Student: The target is 5-carboxymethyl-2-hydroxymuconate Delta-isomerase from Limnobacter: MPHVTVEYSSNLSTLDVPWVLYKLNQCLVDLDIFQESDIKTRAYRADPFLIGLQDEAVEHAFFVVRVEMLSGRERAVKVQVGQALLRTLEVLRIGLPEVTTQLTVQVQEIEPEIYFKSYTTGD

The starting nanobody, numbered sequentially along its chain, is: QVQLQESGGGLVQAGGSLRLSCKASGIIIIGYLLTWYRQAPGKERELVALINIRGLTYTVDSVKGRFTISRDNVQNTVYLEMNNLKPEDTAVYYCNAVRPKTGVSYWGQGTQVTVSS

In silico complex, binder last:
Amino acid sequence: MPHVTVEYSSNLSTLDVPWVLYKLNQCLVDLDIFQESDIKTRAYRADPFLIGLQDEAVEHAFFVVRVEMLSGRERAVKVQVGQALLRTLEVLRIGLPEVTTQLTVQVQEIEPEIYFKSYTTGD
Amino acid sequence: QVQLQESGGGLVQAGGSLRLSCKASGIIIIGYLLTWYRQAPGKERELVALINIRGLTYTVDSVKGRFTISRDNVQNTVYLEMNNLKPEDTAVYYCNAVRPKTGVSYWGQGTQVTVSS
Repeated sequence: MPHVTVEYSSNLSTLDVPWVLYKLNQCLVDLDIFQESDIKTRAYRADPFLIGLQDEAVEHAFFVVRVEMLSGRERAVKVQVGQALLRTLEVLRIGLPEVTTQLTVQVQEIEPEIYFKSYTTGD
Repeated sequence: QVQLQESGGGLVQAGGSLRLSCKASGIIIIGYLLTWYRQAPGKERELVALINIRGLTYTVDSVKGRFTISRDNVQNTVYLEMNNLKPEDTAVYYCNAVRPKTGVSYWGQGTQVTVSS
């Protein structure tokens, strides 16, 4: 753990997704909470998508980050993860001119007793 | 032996200010996630503000713009500057330090803040 999932609306057409994923991972590494090799980040482009009922005067977009981590950490640790990731998105200036973009981060916990992990190696 | 000692609480009129201090011994606060919590009578303890090992801060919306967390690494002390205090800020305030990698956590004894109307 952690697993990080990005979902974003397809109208964010100029988004440098590989760079965003790199910066999210760098953020999580810098918190010194996780083992670096355990941080697994992926992105999904939402197409089609709908936000509300659409108003021609305003174009909307979304960019959502979900972090799954094991339970048992102090509340401050989880708040730090969420806030640090949101700040990273703000610094990256996710969005487009004339588009109202919602940036959200959600932290979810997984019970350790029902999380299973194994390794395979090539050598 | 690790100790966190809060001070600076007391009785203050609404609109007033207080500065809480949390002096640490037995640890060096640079390596810790530092947090102020508060607990009002009959309510669950709630997070108020944090400062992480890189110096990034967060404060909850209910106190944003009024409360500021900071630290002094030379004095090994974390602070909560509280301005424009309201009766709803009345609580026992607790200092917490968490070592990020291990999750090891230390708590202070708390200091009472009472805001009169």

Tutor: The structures here, and every judgment that binding rises or falls, are computed rather than measured.

Student: The binder's Val98, in CDR3, rests against target Glu74. Does isoleucine in place of Val98 improve or worsen predicted binding?

Tutor: It worsens it. No reliable pose emerges, so the cause is unclear. The starting design remains our baseline.

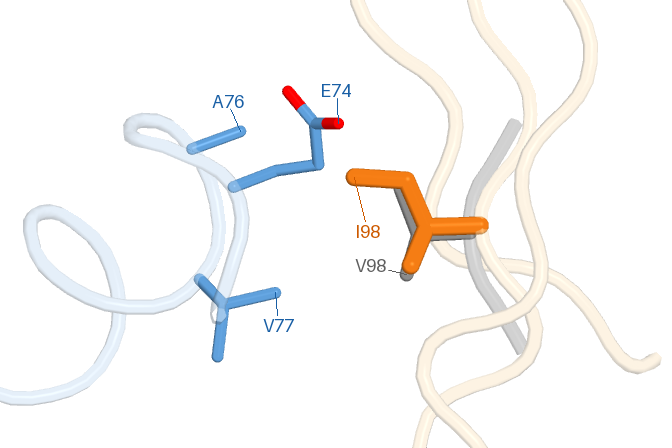
Isoleucine in place of Val98 near target Glu74, Ala76 and Val77, with the old side chain gray, the new one orange and target residues blue. Only one of the repeated predictions is pictured each time, with dashes for its possible hydrogen bonds; the text follows the consensus of the predictions, so the two can differ.

Student: In CDR2, Leu50 touches target Ala76 and Val79, and Asn52 hydrogen-bonds to target Gln80. How does tyrosine in place of Leu50, with threonine in place of Asn52, fare?

Tutor: It fares worse in the prediction. The pose is uncertain, and neither replacement can be singled out.

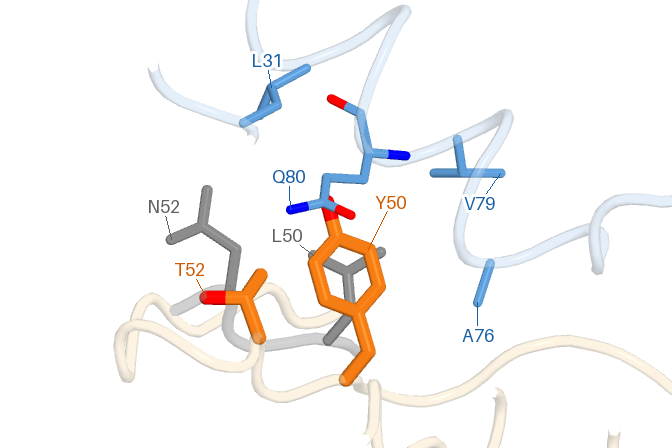
Tyrosine at 50 and threonine at 52, with target Leu31, Ala76, Val79 and Gln80.

Student: Gly103 in CDR3 has no steady target contact. Would asparagine in place of Gly103 be preferred?

Tutor: Yes, it is predicted to bind far better and becomes the baseline. Asn103 hydrogen-bonds to the backbone of target Gly72 and Glu74 and lies against Arg73. Its amide probably anchors CDR3 to this target loop, which glycine has no side chain to reach.

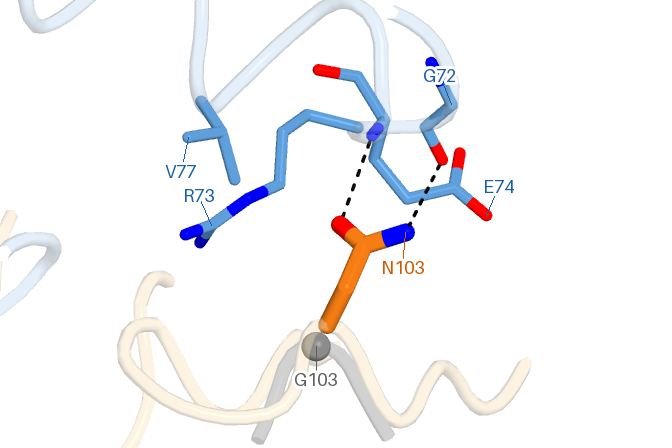
Asparagine in place of Gly103, with target Gly72, Arg73, Glu74 and Val77.

Student: Val98 now touches target Glu74 and Val77. On this baseline, does isoleucine in place of Val98 reduce predicted affinity?

Tutor: Yes, sharply. Isoleucine keeps both contacts, but the binder's Ser105 loses its hydrogen bond to target Glu74, and framework Leu47 leaves target Ala76. The extra methyl group may nudge the binder out of position.

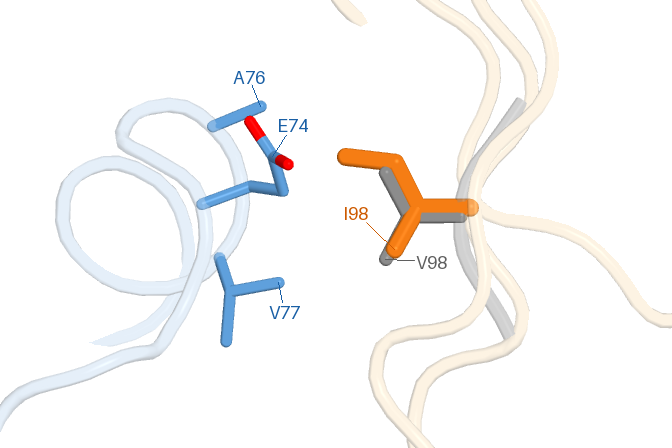
Isoleucine in place of Val98, with target Glu74, Ala76 and Val77.

Student: Arg54 in CDR2 forms a salt bridge with target Asp30. Summarise the consequence of tyrosine in place of Arg54.

Tutor: Greatly reduced predicted binding. Tyrosine touches Asp30 and hydrogen-bonds to its backbone, but the binder loses hydrogen bonds from Asn52 to target Gln80 and from Lys101's backbone to target Asp32. The rigid ring may fit poorly here.

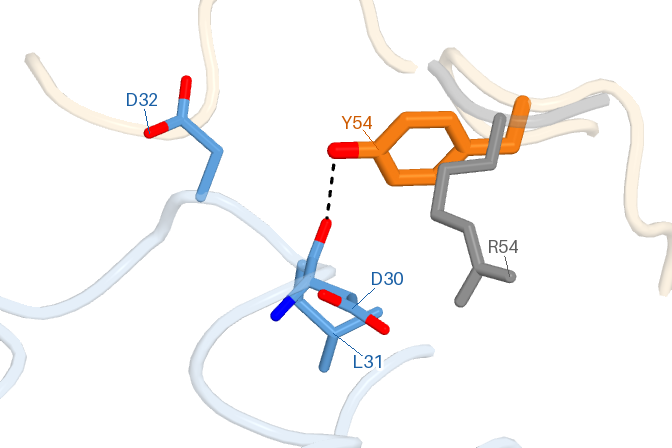
Tyrosine in place of Arg54, with target Asp30, Leu31 and Asp32.

Student: Thr35 in CDR1 sits against target Ala76, and Val98 against Glu74 and Val77. Does tryptophan in place of each help or hurt?

Tutor: The pair greatly worsens predicted binding and leaves no trustworthy pose. Such large rings may not fit against the target helix, though their effects cannot be separated.

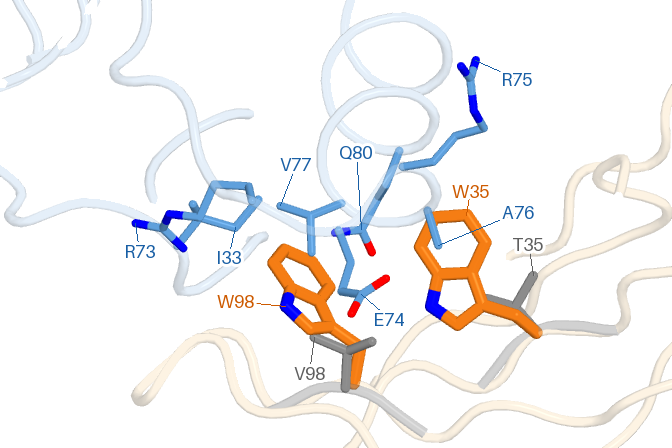
Tryptophans at 35 and 98, overlaid on the earlier design's pose, with target Ile33, Arg73 through Val77, and Gln80.

Student: The backbone of Pro100 in CDR3 hydrogen-bonds to target Arg73. How does arginine in place of Pro100 compare?

Tutor: It is predicted to fare far worse, with no dependable pose. A long, positive side chain might be unwelcome near Arg73, but that is conjecture.

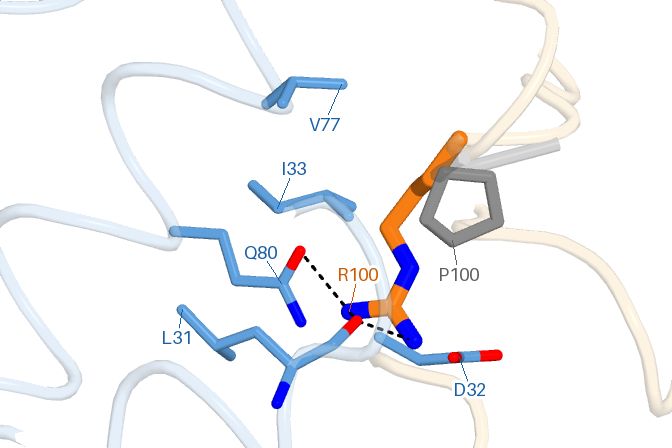
Arginine in place of Pro100, with target Leu31, Asp32, Ile33, Val77 and Gln80.

Student: Would valine in place of Asn52, which bonds to target Gln80, be preferred alongside isoleucine in place of Pro100, which bonds to target Arg73?

Tutor: No, the baseline is expected to bind far better. The variant's pose is unresolved. Valine cannot make asparagine's side-chain hydrogen bond, but either replacement could be responsible.

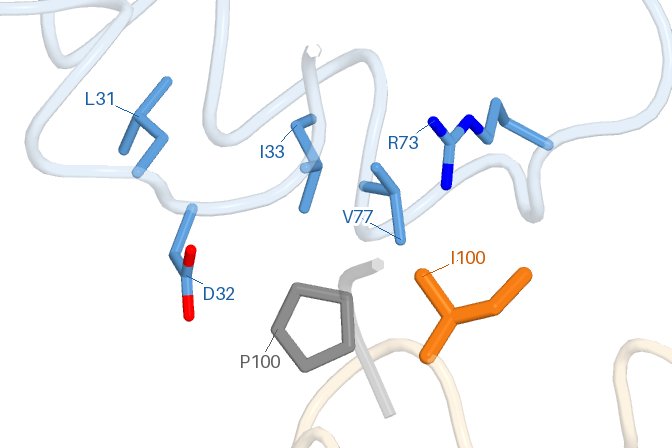
Isoleucine in place of Pro100, with target Leu31, Asp32, Ile33, Arg73 and Val77.

Student: Thr57 in CDR2 has no stable contact, while Asn103 bonds to target Gly72 and Glu74. Does leucine in place of Thr57, with histidine in place of Asn103, reduce predicted affinity?

Tutor: Yes, greatly. Leu57 also stays clear of the target. His103 touches Gly72 and Arg73 and keeps the Gly72 bond, but the Glu74 bond goes, as does the binder's Lys101 backbone bond. The ring may suit this loop less than the amide, although leucine could contribute.

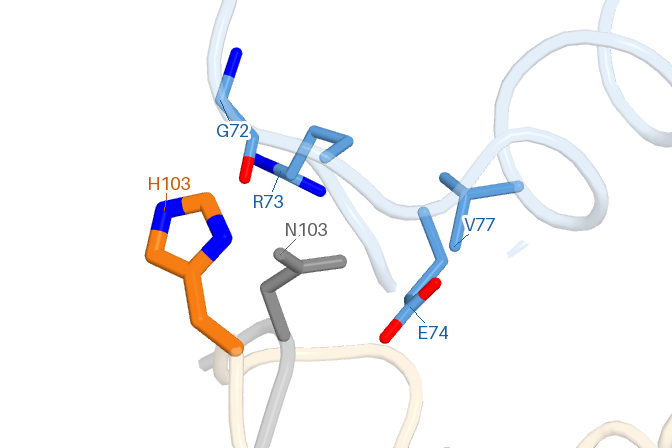
Histidine in place of Asn103, with target Gly72, Arg73, Glu74 and Val77.

Student: Pro100 bonds to target Arg73, and Ser105 in CDR3 to target Glu74. What follows from serine in place of Pro100 and glycine in place of Ser105?

Tutor: Reduced predicted binding. Ser100 keeps the Arg73 bond, touches target Val77 and hydrogen-bonds to Gln80. However, Gly105 makes no lasting contact, and the binder's Lys101 loses its backbone bond. Losing the hydroxyl at 105 or loosening CDR3 may outweigh the gains.

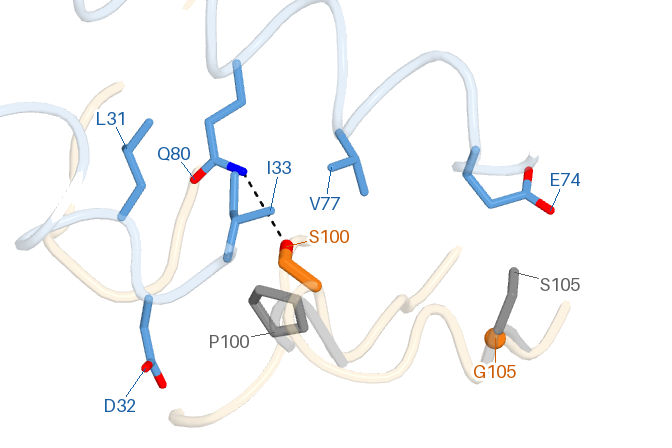
Serine at 100 and glycine at 105, with target Leu31, Asp32, Ile33, Glu74, Val77 and Gln80.

Student: Val98 contacts target Glu74 and Val77, and Pro100 target Arg73. Does isoleucine in place of Val98, with valine in place of Pro100, improve or worsen things?

Tutor: It greatly worsens predicted binding. Those contacts survive and Val100 reaches target Ile33, but the binder's Asn103 and Ser105 lose their bonds to Glu74, and Lys101 its backbone bond. Ile98 hurts alone, so this says little about Val100.

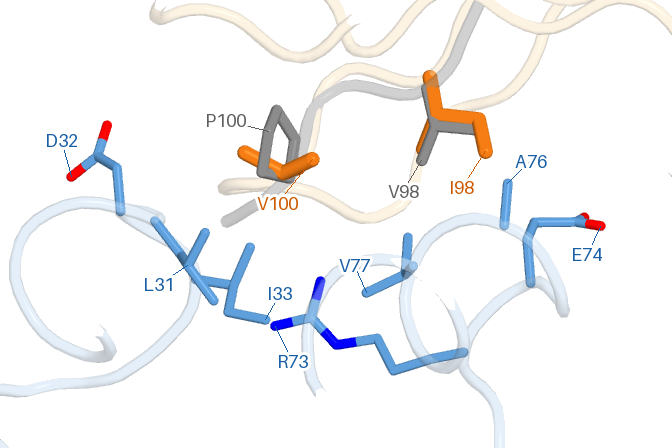
Isoleucine at 98 and valine at 100, with target Leu31, Asp32, Ile33, Arg73, Glu74, Ala76 and Val77.

Student: Asn52 bonds to target Gln80, and Asn103 to the target's Gly72 loop. How do leucine in place of Asn52 and glycine in place of Asn103 fare?

Tutor: Far worse by prediction, without a credible pose. Glycine undoes the earlier gain, which may be explanation enough, so leucine's share is unknown.

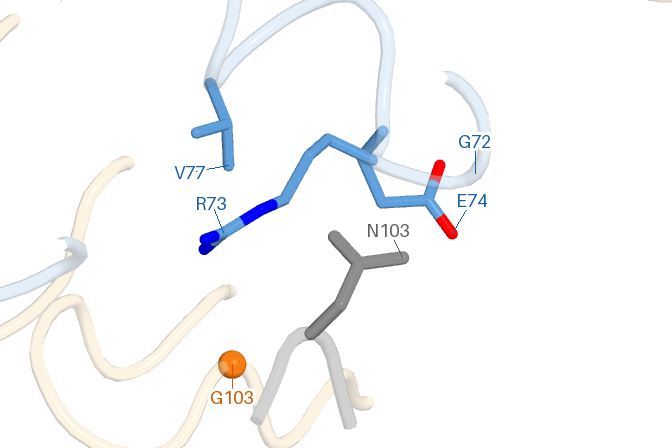
Glycine in place of Asn103, with target Gly72, Arg73, Glu74 and Val77.

Student: The binder's Leu33, in CDR1, nestles against target Ala76, Val77 and Gln80. Would methionine in place of Leu33 be preferred?

Tutor: No, the baseline is predicted to bind far better. Methionine touches the same residues, so contacts do not explain the drop. Perhaps branched, less flexible leucine fits the helix more snugly.

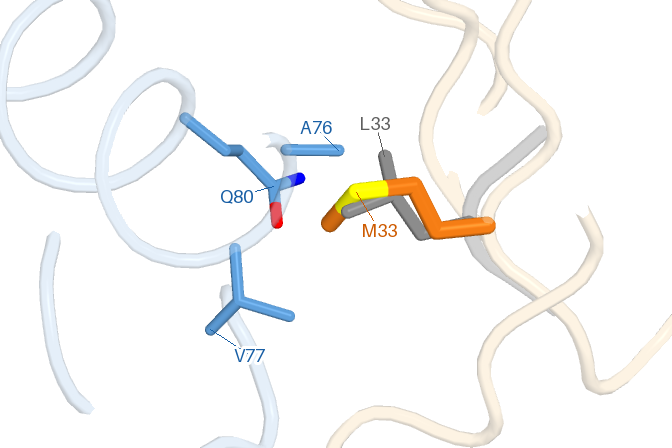
Methionine in place of binder Leu33, with target Ala76, Val77 and Gln80.

Student: Neither Ile28 in CDR1 nor Leu56 in CDR2 steadily touches the target. Does serine in place of Ile28, with phenylalanine in place of Leu56, reduce predicted affinity?

Tutor: No, it raises it, and both join the baseline. Ser28 makes no steady contact, while Phe56 lies on target Gln83, Ala84 and Arg87. The ring plausibly covers more of the helix, though this round does not isolate its effect.

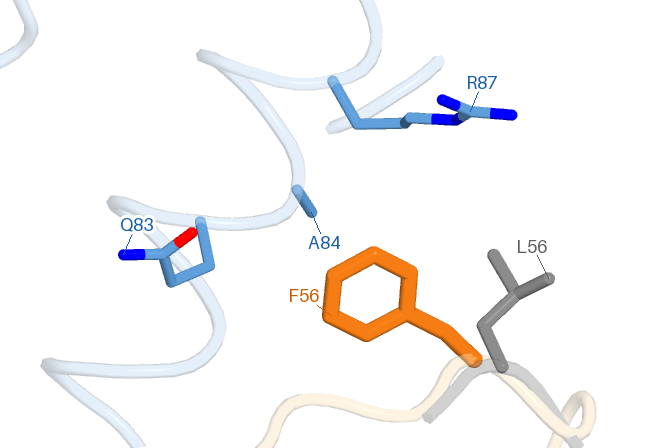
Phenylalanine in place of Leu56, with target Gln83, Ala84 and Arg87.

Student: Val98 still meets target Glu74 and Val77. Summarise the effect of isoleucine in place of Val98 on this baseline.

Tutor: Much weaker predicted binding. Isoleucine keeps those contacts, but the binder's Leu47 again parts from target Ala76. This position seems to have little spare room.

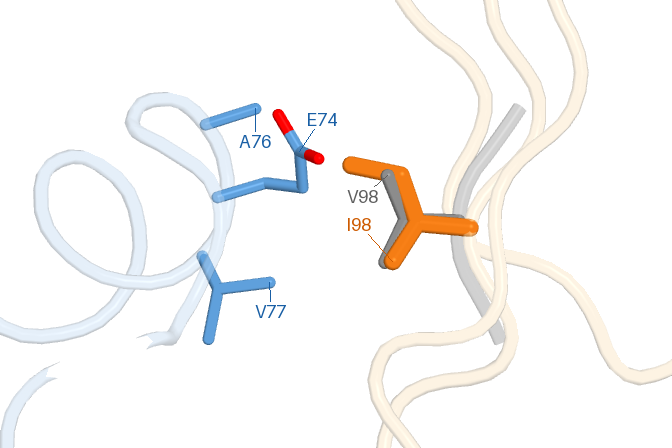
Isoleucine in place of Val98, with target Glu74, Ala76 and Val77.

Student: Asn103 touches target Arg73 and bonds to the backbone on either side. Does aspartate in place of Asn103 improve or worsen predicted binding?

Tutor: It worsens it. Aspartate forms a salt bridge with Arg73 and keeps the Glu74 backbone bond, but the Gly72 bond and the binder's Lys101 backbone bond disappear. Aspartate cannot donate a side-chain hydrogen bond, and nearby Glu74 probably repels its charge.

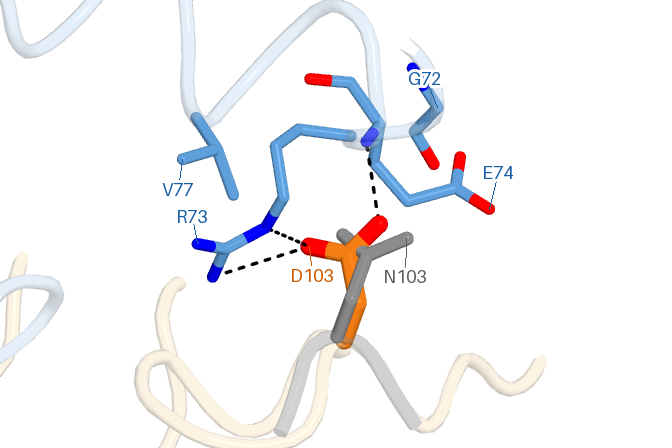
Aspartate in place of Asn103, with target Gly72, Arg73, Glu74 and Val77.

Student: Arg54 now simply rests on target Asp30, and Pro100 bonds to target Arg73. How do asparagine in place of Arg54 and valine in place of Pro100 fare?

Tutor: They fare better in the prediction, and both enter the baseline. Asn54 hydrogen-bonds to Asp30's backbone, and Val100 trades the Arg73 bond for contact with target Ile33. The binder also gives up Asn52's packing on Gln80, Lys101's backbone bond and Asn103's bond to Glu74, so those appear dispensable. A compact amide and a new hydrophobic contact may compensate, but neither replacement earns the credit alone.

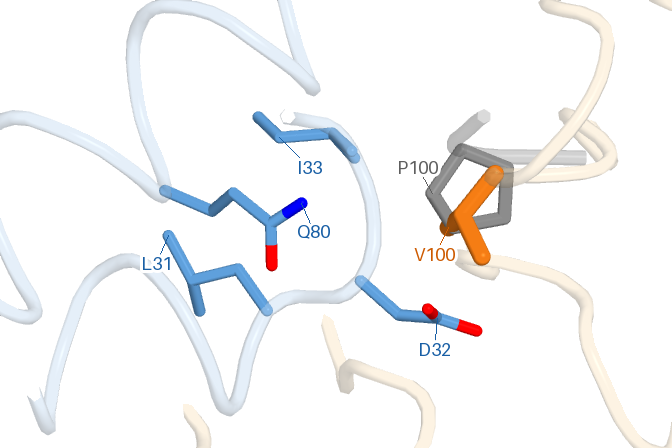
Valine in place of Pro100, with target Leu31, Asp32, Ile33 and Gln80.

Student: Leu33 contacts target Ala76, Val77 and Gln80, while Asn103 bonds to Gly72 and touches Arg73. Would valine in place of Leu33, with tyrosine in place of Asn103, be preferred?

Tutor: No, the baseline is predicted to bind far better, and the variant finds no convincing pose. Valine may be too short or tyrosine too bulky.

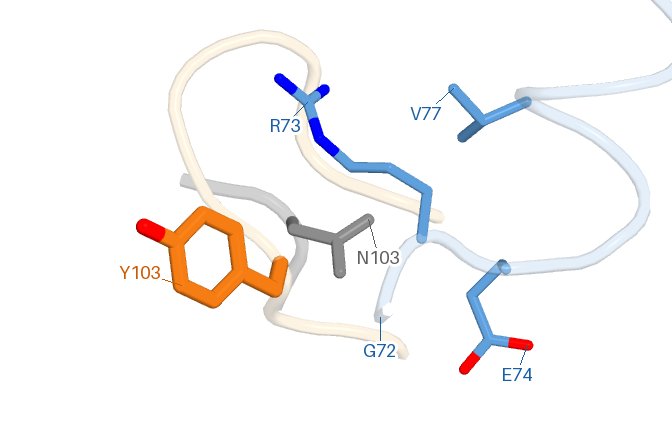
Tyrosine in place of Asn103, overlaid on the earlier design's pose, with target Gly72, Arg73, Glu74 and Val77.

Student: Which design is best overall?

Tutor: The one carrying Ser28, Asn54, Phe56, Val100 and Asn103. It has a confidently modelled interface and is predicted to bind far better than the start: QVQLQESGGGLVQAGGSLRLSCKASGISIIGYLLTWYRQAPGKERELVALININGFTYTVDSVKGRFTISRDNVQNTVYLEMNNLKPEDTAVYYCNAVRVKTNVSYWGQGTQVTVSS

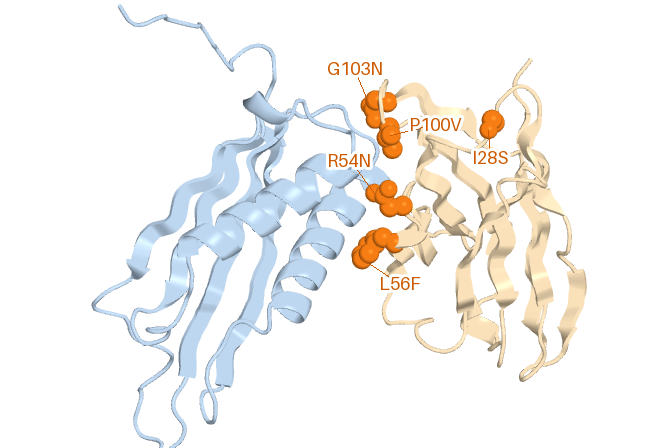
The final complex, with the target pale blue, the binder pale orange and side chains that differ from the start as orange spheres.

Student: What does this target want from a binder?

Tutor: The predictions favor a close fit along the target helix from Ala76 to Arg87. The binder covers it with Leu33, Thr35, Leu47, Leu50 and Val98, and farther along with aromatic Tyr58 and Phe56. Its Tyr37 hydrogen-bonds to target Ala76's backbone, and its Asn52 to target Gln80.

At the target loop from Gly72 to Glu74, they favor small, neutral hydrogen-bonding side chains, above all Asn103, along with Ser105. Around target Asp30 to Ile33, the best design offers a compact amide at 54, hydrophobic valine at 100 and Lys101's salt bridge to Asp32.

They disfavor extra bulk at binder position 98, methionine at 33, tyrosine at 54, arginine at 100 and negative charge at 103. Even a conservative replacement that keeps its own contacts can weaken predicted binding here.